Refining a minibinder against a DksA/TraR zinc finger protein

A tyrosine in a loop of the target is the only aromatic residue in a site made mostly of charged and aliphatic side chains on helices. The target is a zinc finger DksA/TraR C4-type domain-containing protein from an Actinomycetes bacterium, and its partner is a 68-residue minibinder. All structures and binding effects described here are computed, and none has been measured in a laboratory.

Target sequence: MNNKHLKEFKDRLAIEKNRLEKELRLISKDSLEKSQSEMSGEHGYEDNAADMATTTFERERDESLVWNIKDMLNKINDSLSRIKEGTYGICSDCSQEISIERLEAIPYAENCLRCQSKKT

Starting binder: SRRRRHTILGLGFLAQGLVEYVFDEQGDPKKAREVMRQADALQRRLEESDDLRAVEREVRRAVREARQ

Predicted starting complex, target first:
Amino acid sequence: MNNKHLKEFKDRLAIEKNRLEKELRLISKDSLEKSQSEMSGEHGYEDNAADMATTTFERERDESLVWNIKDMLNKINDSLSRIKEGTYGICSDCSQEISIERLEAIPYAENCLRCQSKKT
Amino acid sequence: SRRRRHTILGLGFLAQGLVEYVFDEQGDPKKAREVMRQADALQRRLEESDDLRAVEREVRRAVREARQ
């Protein structure tokens, strides 16, 4: 892989990392503010099943988004570390090159298509 | 709004998962690149449109078609 492609992938990964870190902070802030309001005792036992169901749904959605963000950030950070180490674009299982075509679609790919297909 | 932002974020993860599926499970890199381009265009429409339900329906249709 040439240095031009490597820089392009590094820049794409860094941009996505910054975007996802911002989203994680926003979700965490929203969750904290909601929890603090609930902890203040202003809600008490309001006996509102619709409000409790809505809060539960939102919590489950937020937890799913947080999991997805953290999972993606882990993959991006691993890829950025591999760029720093000089191993980006090399399959972690068989040491063959990962195609540029694959990295363009999945910049955080750690395996070539052949090795990845064995895992599915 | 929070709901809007979370919907857009969730659809982005759905689109990326579809790219991986088409590339890895269907073995079709060209189709995966097309899905990626369509996702980028739809992402911009989501951020600019007030009618999230219309765009979400288009995304769901595209997902179904790509998985076939």

The binder's first helix supplies most of the interface, running from target D30 past L65 and I69 to that tyrosine, Y108. Its second helix meets target E101, E104 and A105. Each round changes the reference, meaning the best binder so far, and only changes that improve on it are carried forward.

Round 1. With L9N and F23E in place, the binder is predicted to fall far short of the reference. Both positions lie in the first helix, where L9 rests against target E23, L65 and I69, and F23 against target E101, R102, A105, I106 and L113. The variant cannot be placed reliably on the target. Making hydrophobic contacts polar is the likely cause, though the two changes cannot be separated.

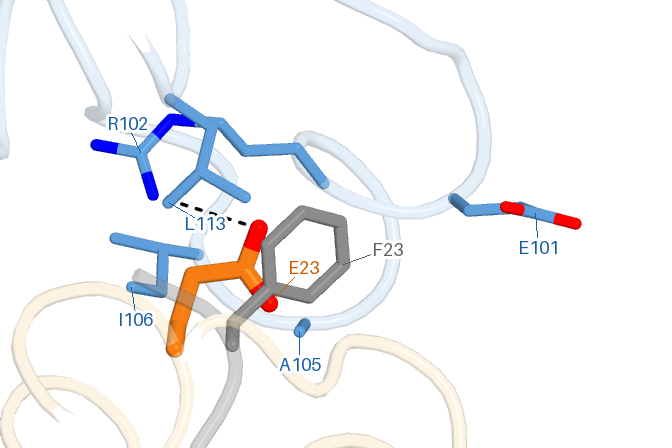
F23E beside target E101, R102, A105, I106 and L113, with the old side chain gray, the new one orange and the target's residues blue. Throughout, dashed lines are the polar contacts of just the one model drawn; only those that persist from model to model count as bonds in the text.

Round 2. F23H seems to hurt predicted binding. Histidine hydrogen-bonds to target R102 and still touches I106 and L113, but gives up E101 and A105. Binder Q16 also loses its hydrogen bond to the target's A105 backbone. A new polar bond apparently does not repay the lost nonpolar packing.

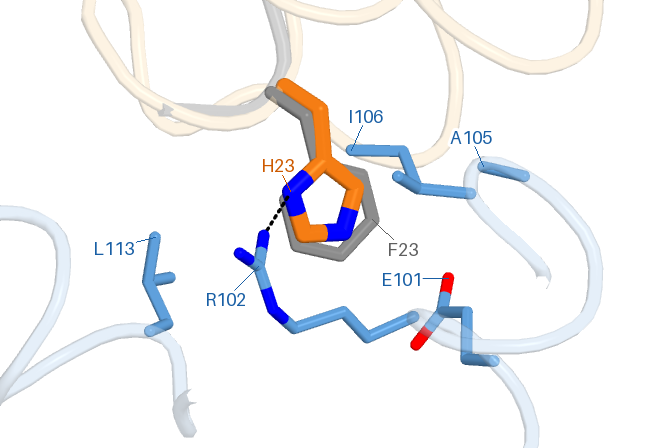
F23H among target E101, R102, A105, I106 and L113.

Round 3. In a word, the prediction for G17R is neutral. Glycine makes no lasting contact from this spot in the first helix, while arginine reaches target N68 with a hydrogen bond. That bond may be worth little once a long, flexible side chain has to be held still.

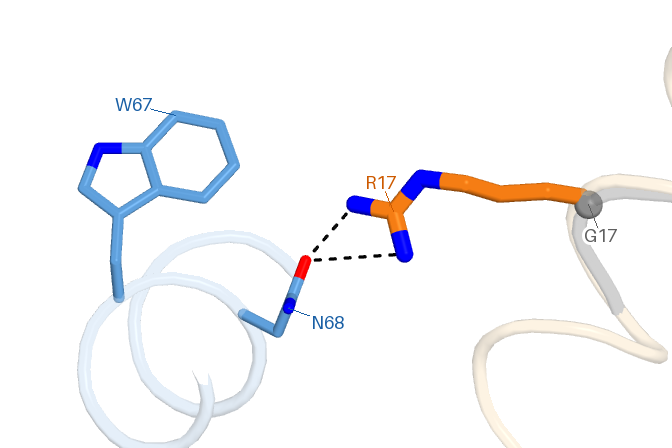
G17R with target W67 and N68.

Round 4. Set against the reference, the L9K variant is expected to bind far more weakly. No dependable binding arrangement emerges. Leucine lies against target L65 and I69, and a charged group is probably unwelcome there, even with the target's acidic E23 nearby.

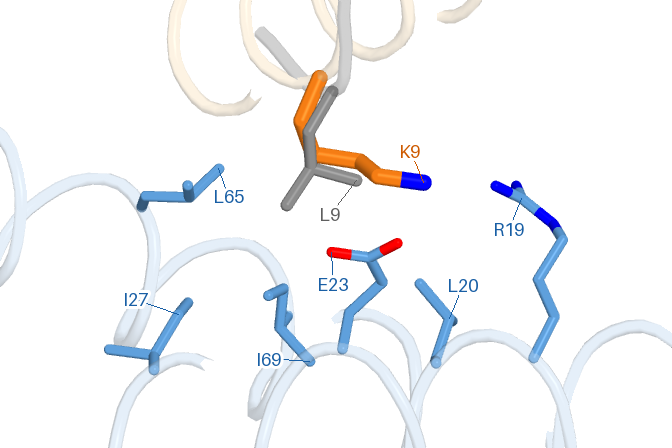
L9K near target L20, E23, L65 and I69.

Round 5. Predicted affinity after R2N and L9M is essentially unchanged. At the start of the first helix, N2 replaces a salt bridge to target D30 with a hydrogen bond and removes a positive charge near target K34. Binder M9 keeps leucine's partners and adds target L20, while binder F13 gains target L65 and M72. These effects may be small, or they may cancel.

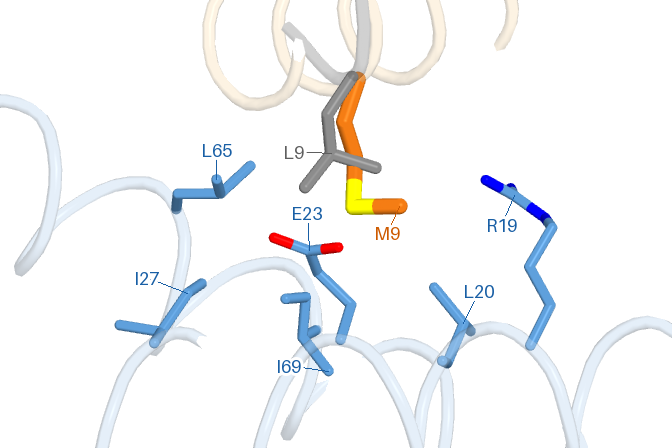
L9M alongside target L20, E23, L65 and I69.

Round 6. With F23Y and P29R, the modelled binder underperforms the reference. Tyrosine hydrogen-bonds to the backbone of target R102 but no longer touches E101. In the second helix, R29 keeps proline's contact with target E101 and adds a salt bridge, while binder M36 loses target E104. The new polar bonds bring no net gain, and either change could be responsible.

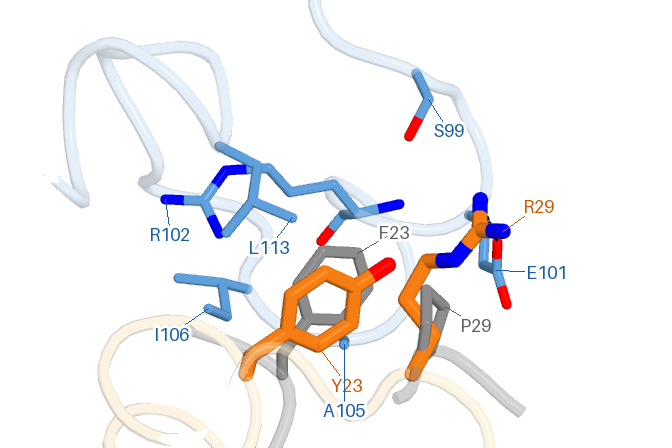
F23Y and P29R with target E101, R102, A105, I106 and L113.

Round 7. Together, L9F and G10E seem to help predicted binding. Binder F9 leaves target L65 and I69 to lie against R19, L20 and E23. Where glycine only grazed target L65, E10 rests against target R61 and forms a salt bridge with it. Binder H6 and T7 gain hydrogen bonds to target E23 and R61 respectively, and binder F13 reaches target L65. Both the broader ring and the charge pairing may contribute, and this variant becomes the reference.

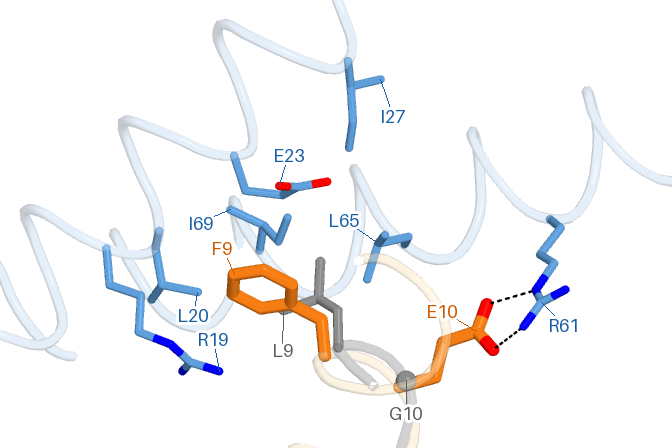
L9F and G10E with target R19, L20, E23, R61 and L65.

Round 8. The one-word prediction for P29R alone is worse. Arginine again adds a salt bridge to the contact with target E101, while the distant binder R3 loses one with target E58. Proline may help shape the start of the second helix, but the contacts do not settle the cause.

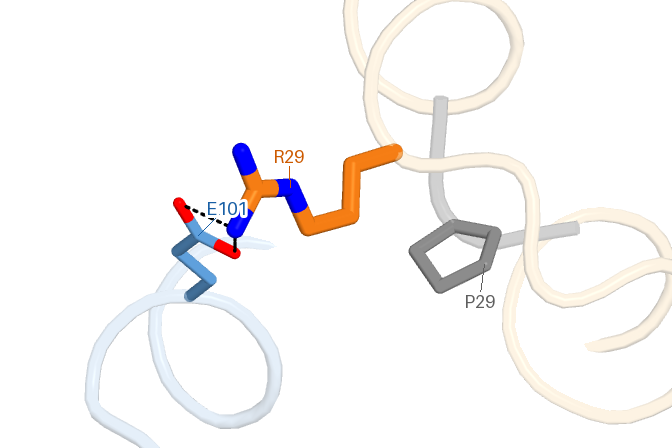
P29R next to target E101.

Round 9. The I8V variant and the reference are predicted to bind about equally. Either side chain only brushes target R19 from the first helix, so trimming it plausibly costs little. Binder R3 loses its bridge to target E58 here too, which makes that loss a poor explanation for round 8.

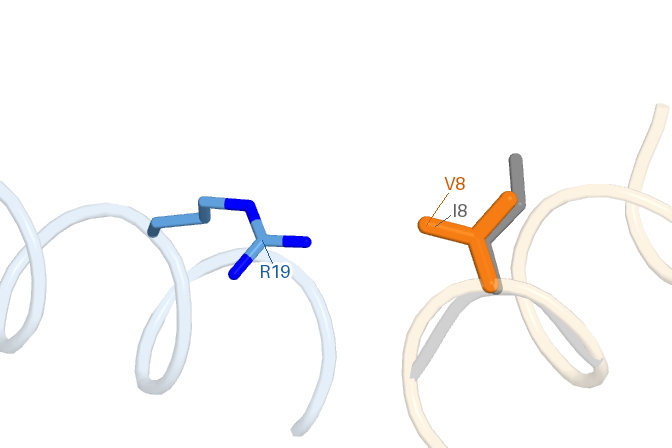
I8V next to target R19.

Round 10. Computed affinity after H6R and F23K is greatly reduced. In the reference, H6 of the first helix hydrogen-bonds to target E23 and D62 while touching I27 and L65. The variant yields no trustworthy complex. Arginine may fit that space badly, and lysine brings charge to the nonpolar patch beside target R102, but neither effect is isolated.

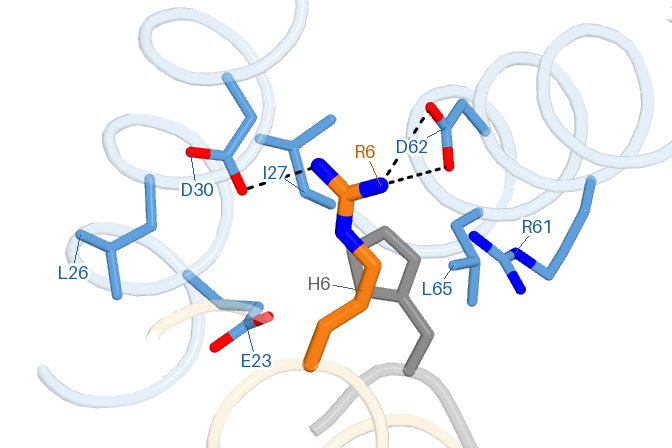
H6R among target E23, I27, D62 and L65.

Round 11. Carrying R5L and M36E, the binder is predicted to trail the reference badly. In the first helix, R5 forms salt bridges with target E23 and D30 and lies against L26, whereas leucine hardly reaches E23. In the second, E36 trades methionine's packing against target E104 and A105 for a salt bridge with target R12. Binder R33 also loses its bridge to target E101, so the damage could come from either end of the interface.

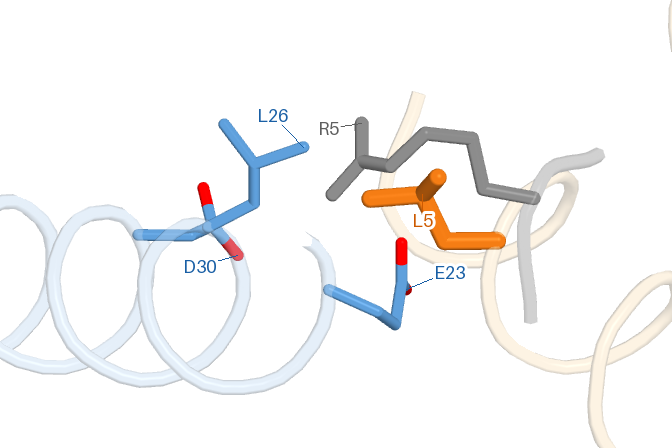
R5L with target E23, L26 and D30.

Round 12. E10I with F13Y seems to hurt predicted binding severely. Isoleucine touches target L65 but gives up the salt bridge to R61. Midway along the first helix, Y13 keeps target L65, N68 and M72 and hydrogen-bonds to N68, but loses I69. Binder R2 and R3 also let go of target E58. The missing charge pairs, a hydroxyl on a largely hydrophobic surface, or both could explain the drop.

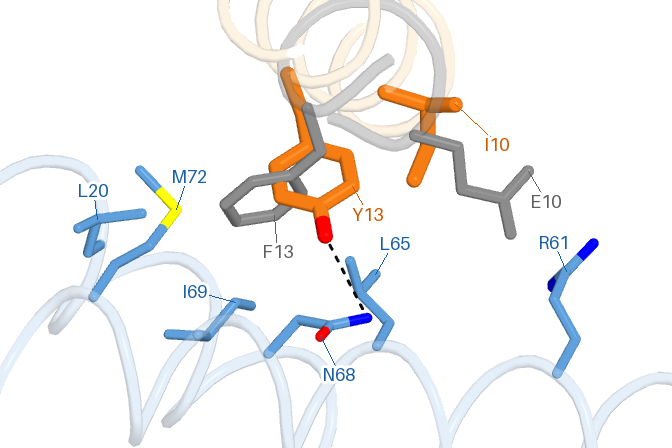
F13Y and E10I with target R61, L65, N68, I69 and M72.

Round 13. Summed up briefly, the prediction for R5K is much worse. Lysine keeps the charge yet only skims target E23 and L26, and this position's salt bridges to E23 and D30 disappear. A new bridge from binder R2 to target D30 does not compensate. Arginine's longer reach and broad guanidinium group are probably what let it engage both acids.

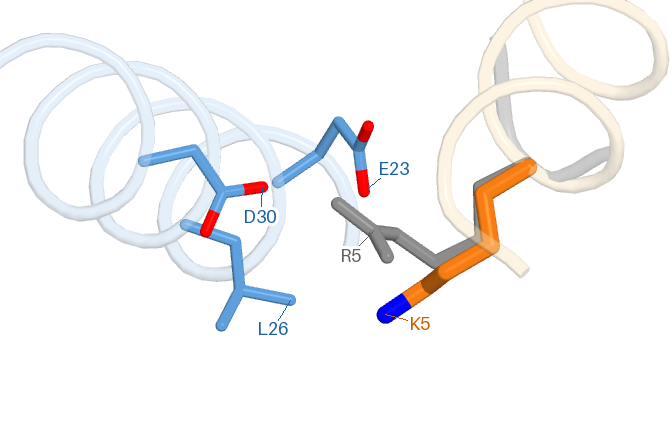
R5K facing target E23, L26 and D30.

Round 14. Compared with the reference, the E25Y variant is expected to bind about the same. At the end of the first helix, glutamate scarcely meets target T120, and tyrosine finds no steady partner. Binder H6 loses its hydrogen bond to target E23 and binder F9 gains target L65, with no evident net effect.

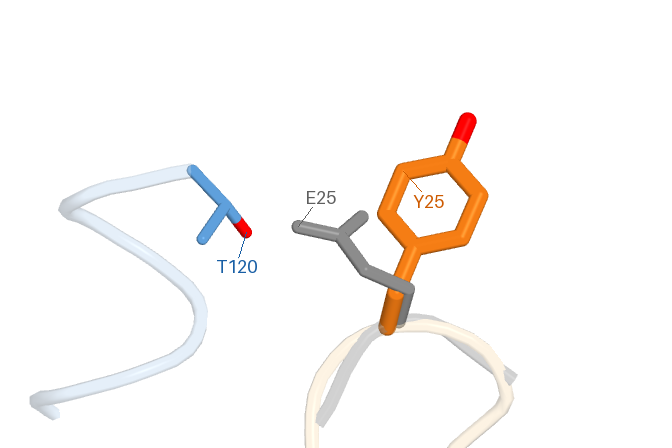
E25Y with target T120.

Round 15. Modelled affinity after R2E and M36S is reduced. In the current reference, binder R2 bridges to target E58 and D62. Glutamate pairs with target K34 instead, but sits close to the acidic D30 and D62. Serine loses methionine's hold on target E104 and A105. Charge repulsion and lost packing are both plausible causes.

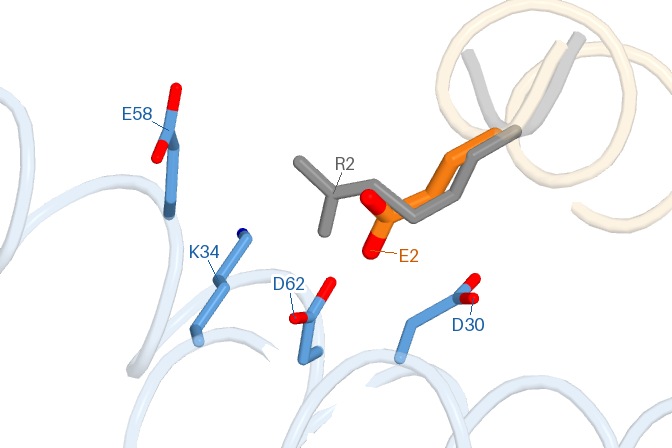
R2E among target D30, K34, E58 and D62.

Round 16. With E10I and F23K in place, the binder is predicted to do far worse than the reference. Its position on the target is too uncertain to read new contacts. The pair removes the acid that meets target R61 and the ring that covers target A105 and L113, and either loss may matter.

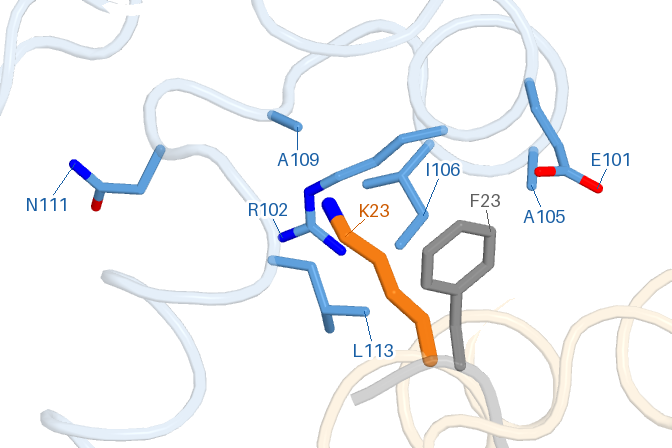
F23K, with the variant laid onto the earlier design's pose, near target E101, R102, A105 and L113.

Round 17. R33L seems not to matter for predicted binding. This second-helix position exchanges a salt bridge with target E101 for packing against E104 and A105. Nonpolar contact may be standing in for the charge pair.

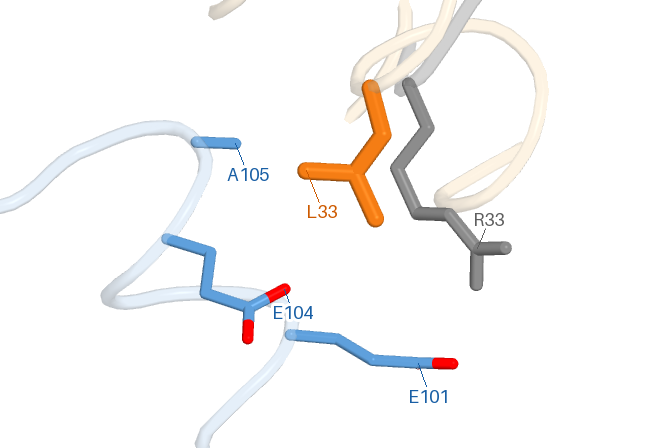
R33L with target E101, E104 and A105.

Round 18. For F23L with P29K, the computed verdict is neutral. Leucine touches target I106 in place of the ring's E101, R102, A105 and L113. Lysine only grazes target E101, where proline made firm contact, and L113. Binder E56 also gains a salt bridge to target R61. Hydrophobicity may matter more than aromaticity at binder position 23, although compensation cannot be excluded.

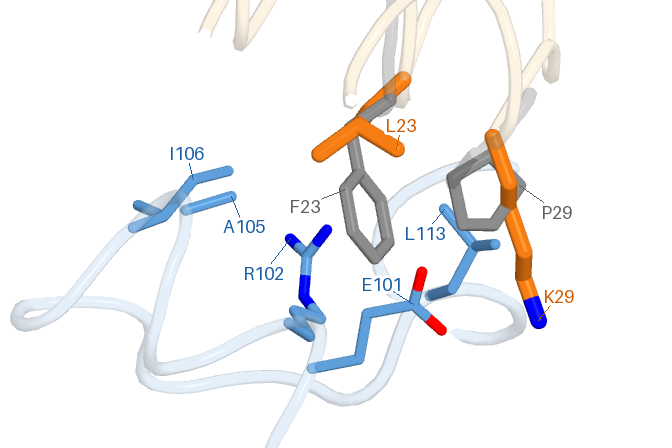
F23L and P29K with target E101, R102, A105, I106 and L113.

Round 19. Against the reference, the V19I variant is predicted to bind tighter. Both side chains rest on target A105 from the first helix, so no new partner explains the gain. The extra carbon may fill the space more snugly, or isoleucine may suit the helix better. The change is kept.

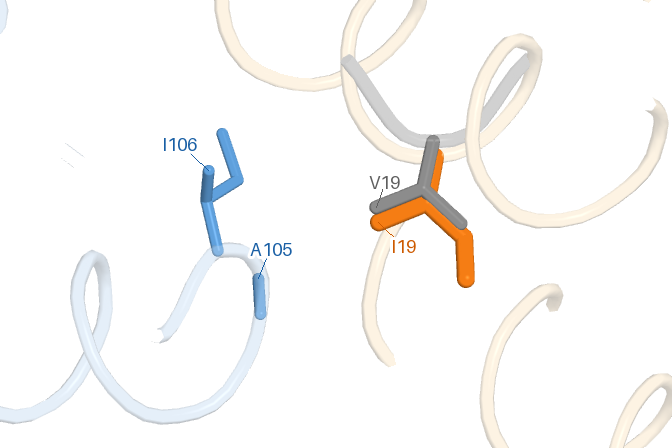
V19I beside target A105 and I106.

The best design overall carries L9F, G10E and V19I. It is predicted to bind better than the starting binder, with a confidently modelled interface.

Final binder: SRRRRHTIFELGFLAQGLIEYVFDEQGDPKKAREVMRQADALQRRLEESDDLRAVEREVRRAVREARQ

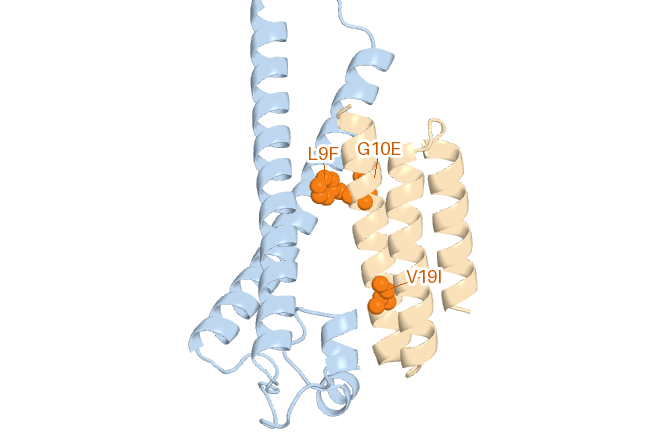
The whole final complex, with the target pale blue, the binder pale orange and the side chains changed by L9F, G10E and V19I as orange spheres.

The predictions favor a first helix with a hydrophobic stripe: F9 against target R19, L20 and E23, F13 over target L65, I69 and M72, I19 on target A105, and F23 against target R102, A105 and L113. Leucine may also serve at binder position 23, though it appears only alongside P29K.

Around that stripe, they favor well-matched charges. Binder position 5 calls for arginine to span target E23 and D30, and E10, introduced together with F9, pairs with target R61. The best design also keeps R2 and H6 by target D62, P29 on target E101 and M36 on target A105. Binder Q16 and E20 hydrogen-bond to target Y108, although no round tests them.

The predictions argue against lysine at binder position 5, charged or polar replacements at 9 and 23, and arginine at 29. They show little to gain from the changes tried at 8, 17, 25 and 33, and they give no reason to choose a side chain merely because it adds a hydrogen bond or salt bridge.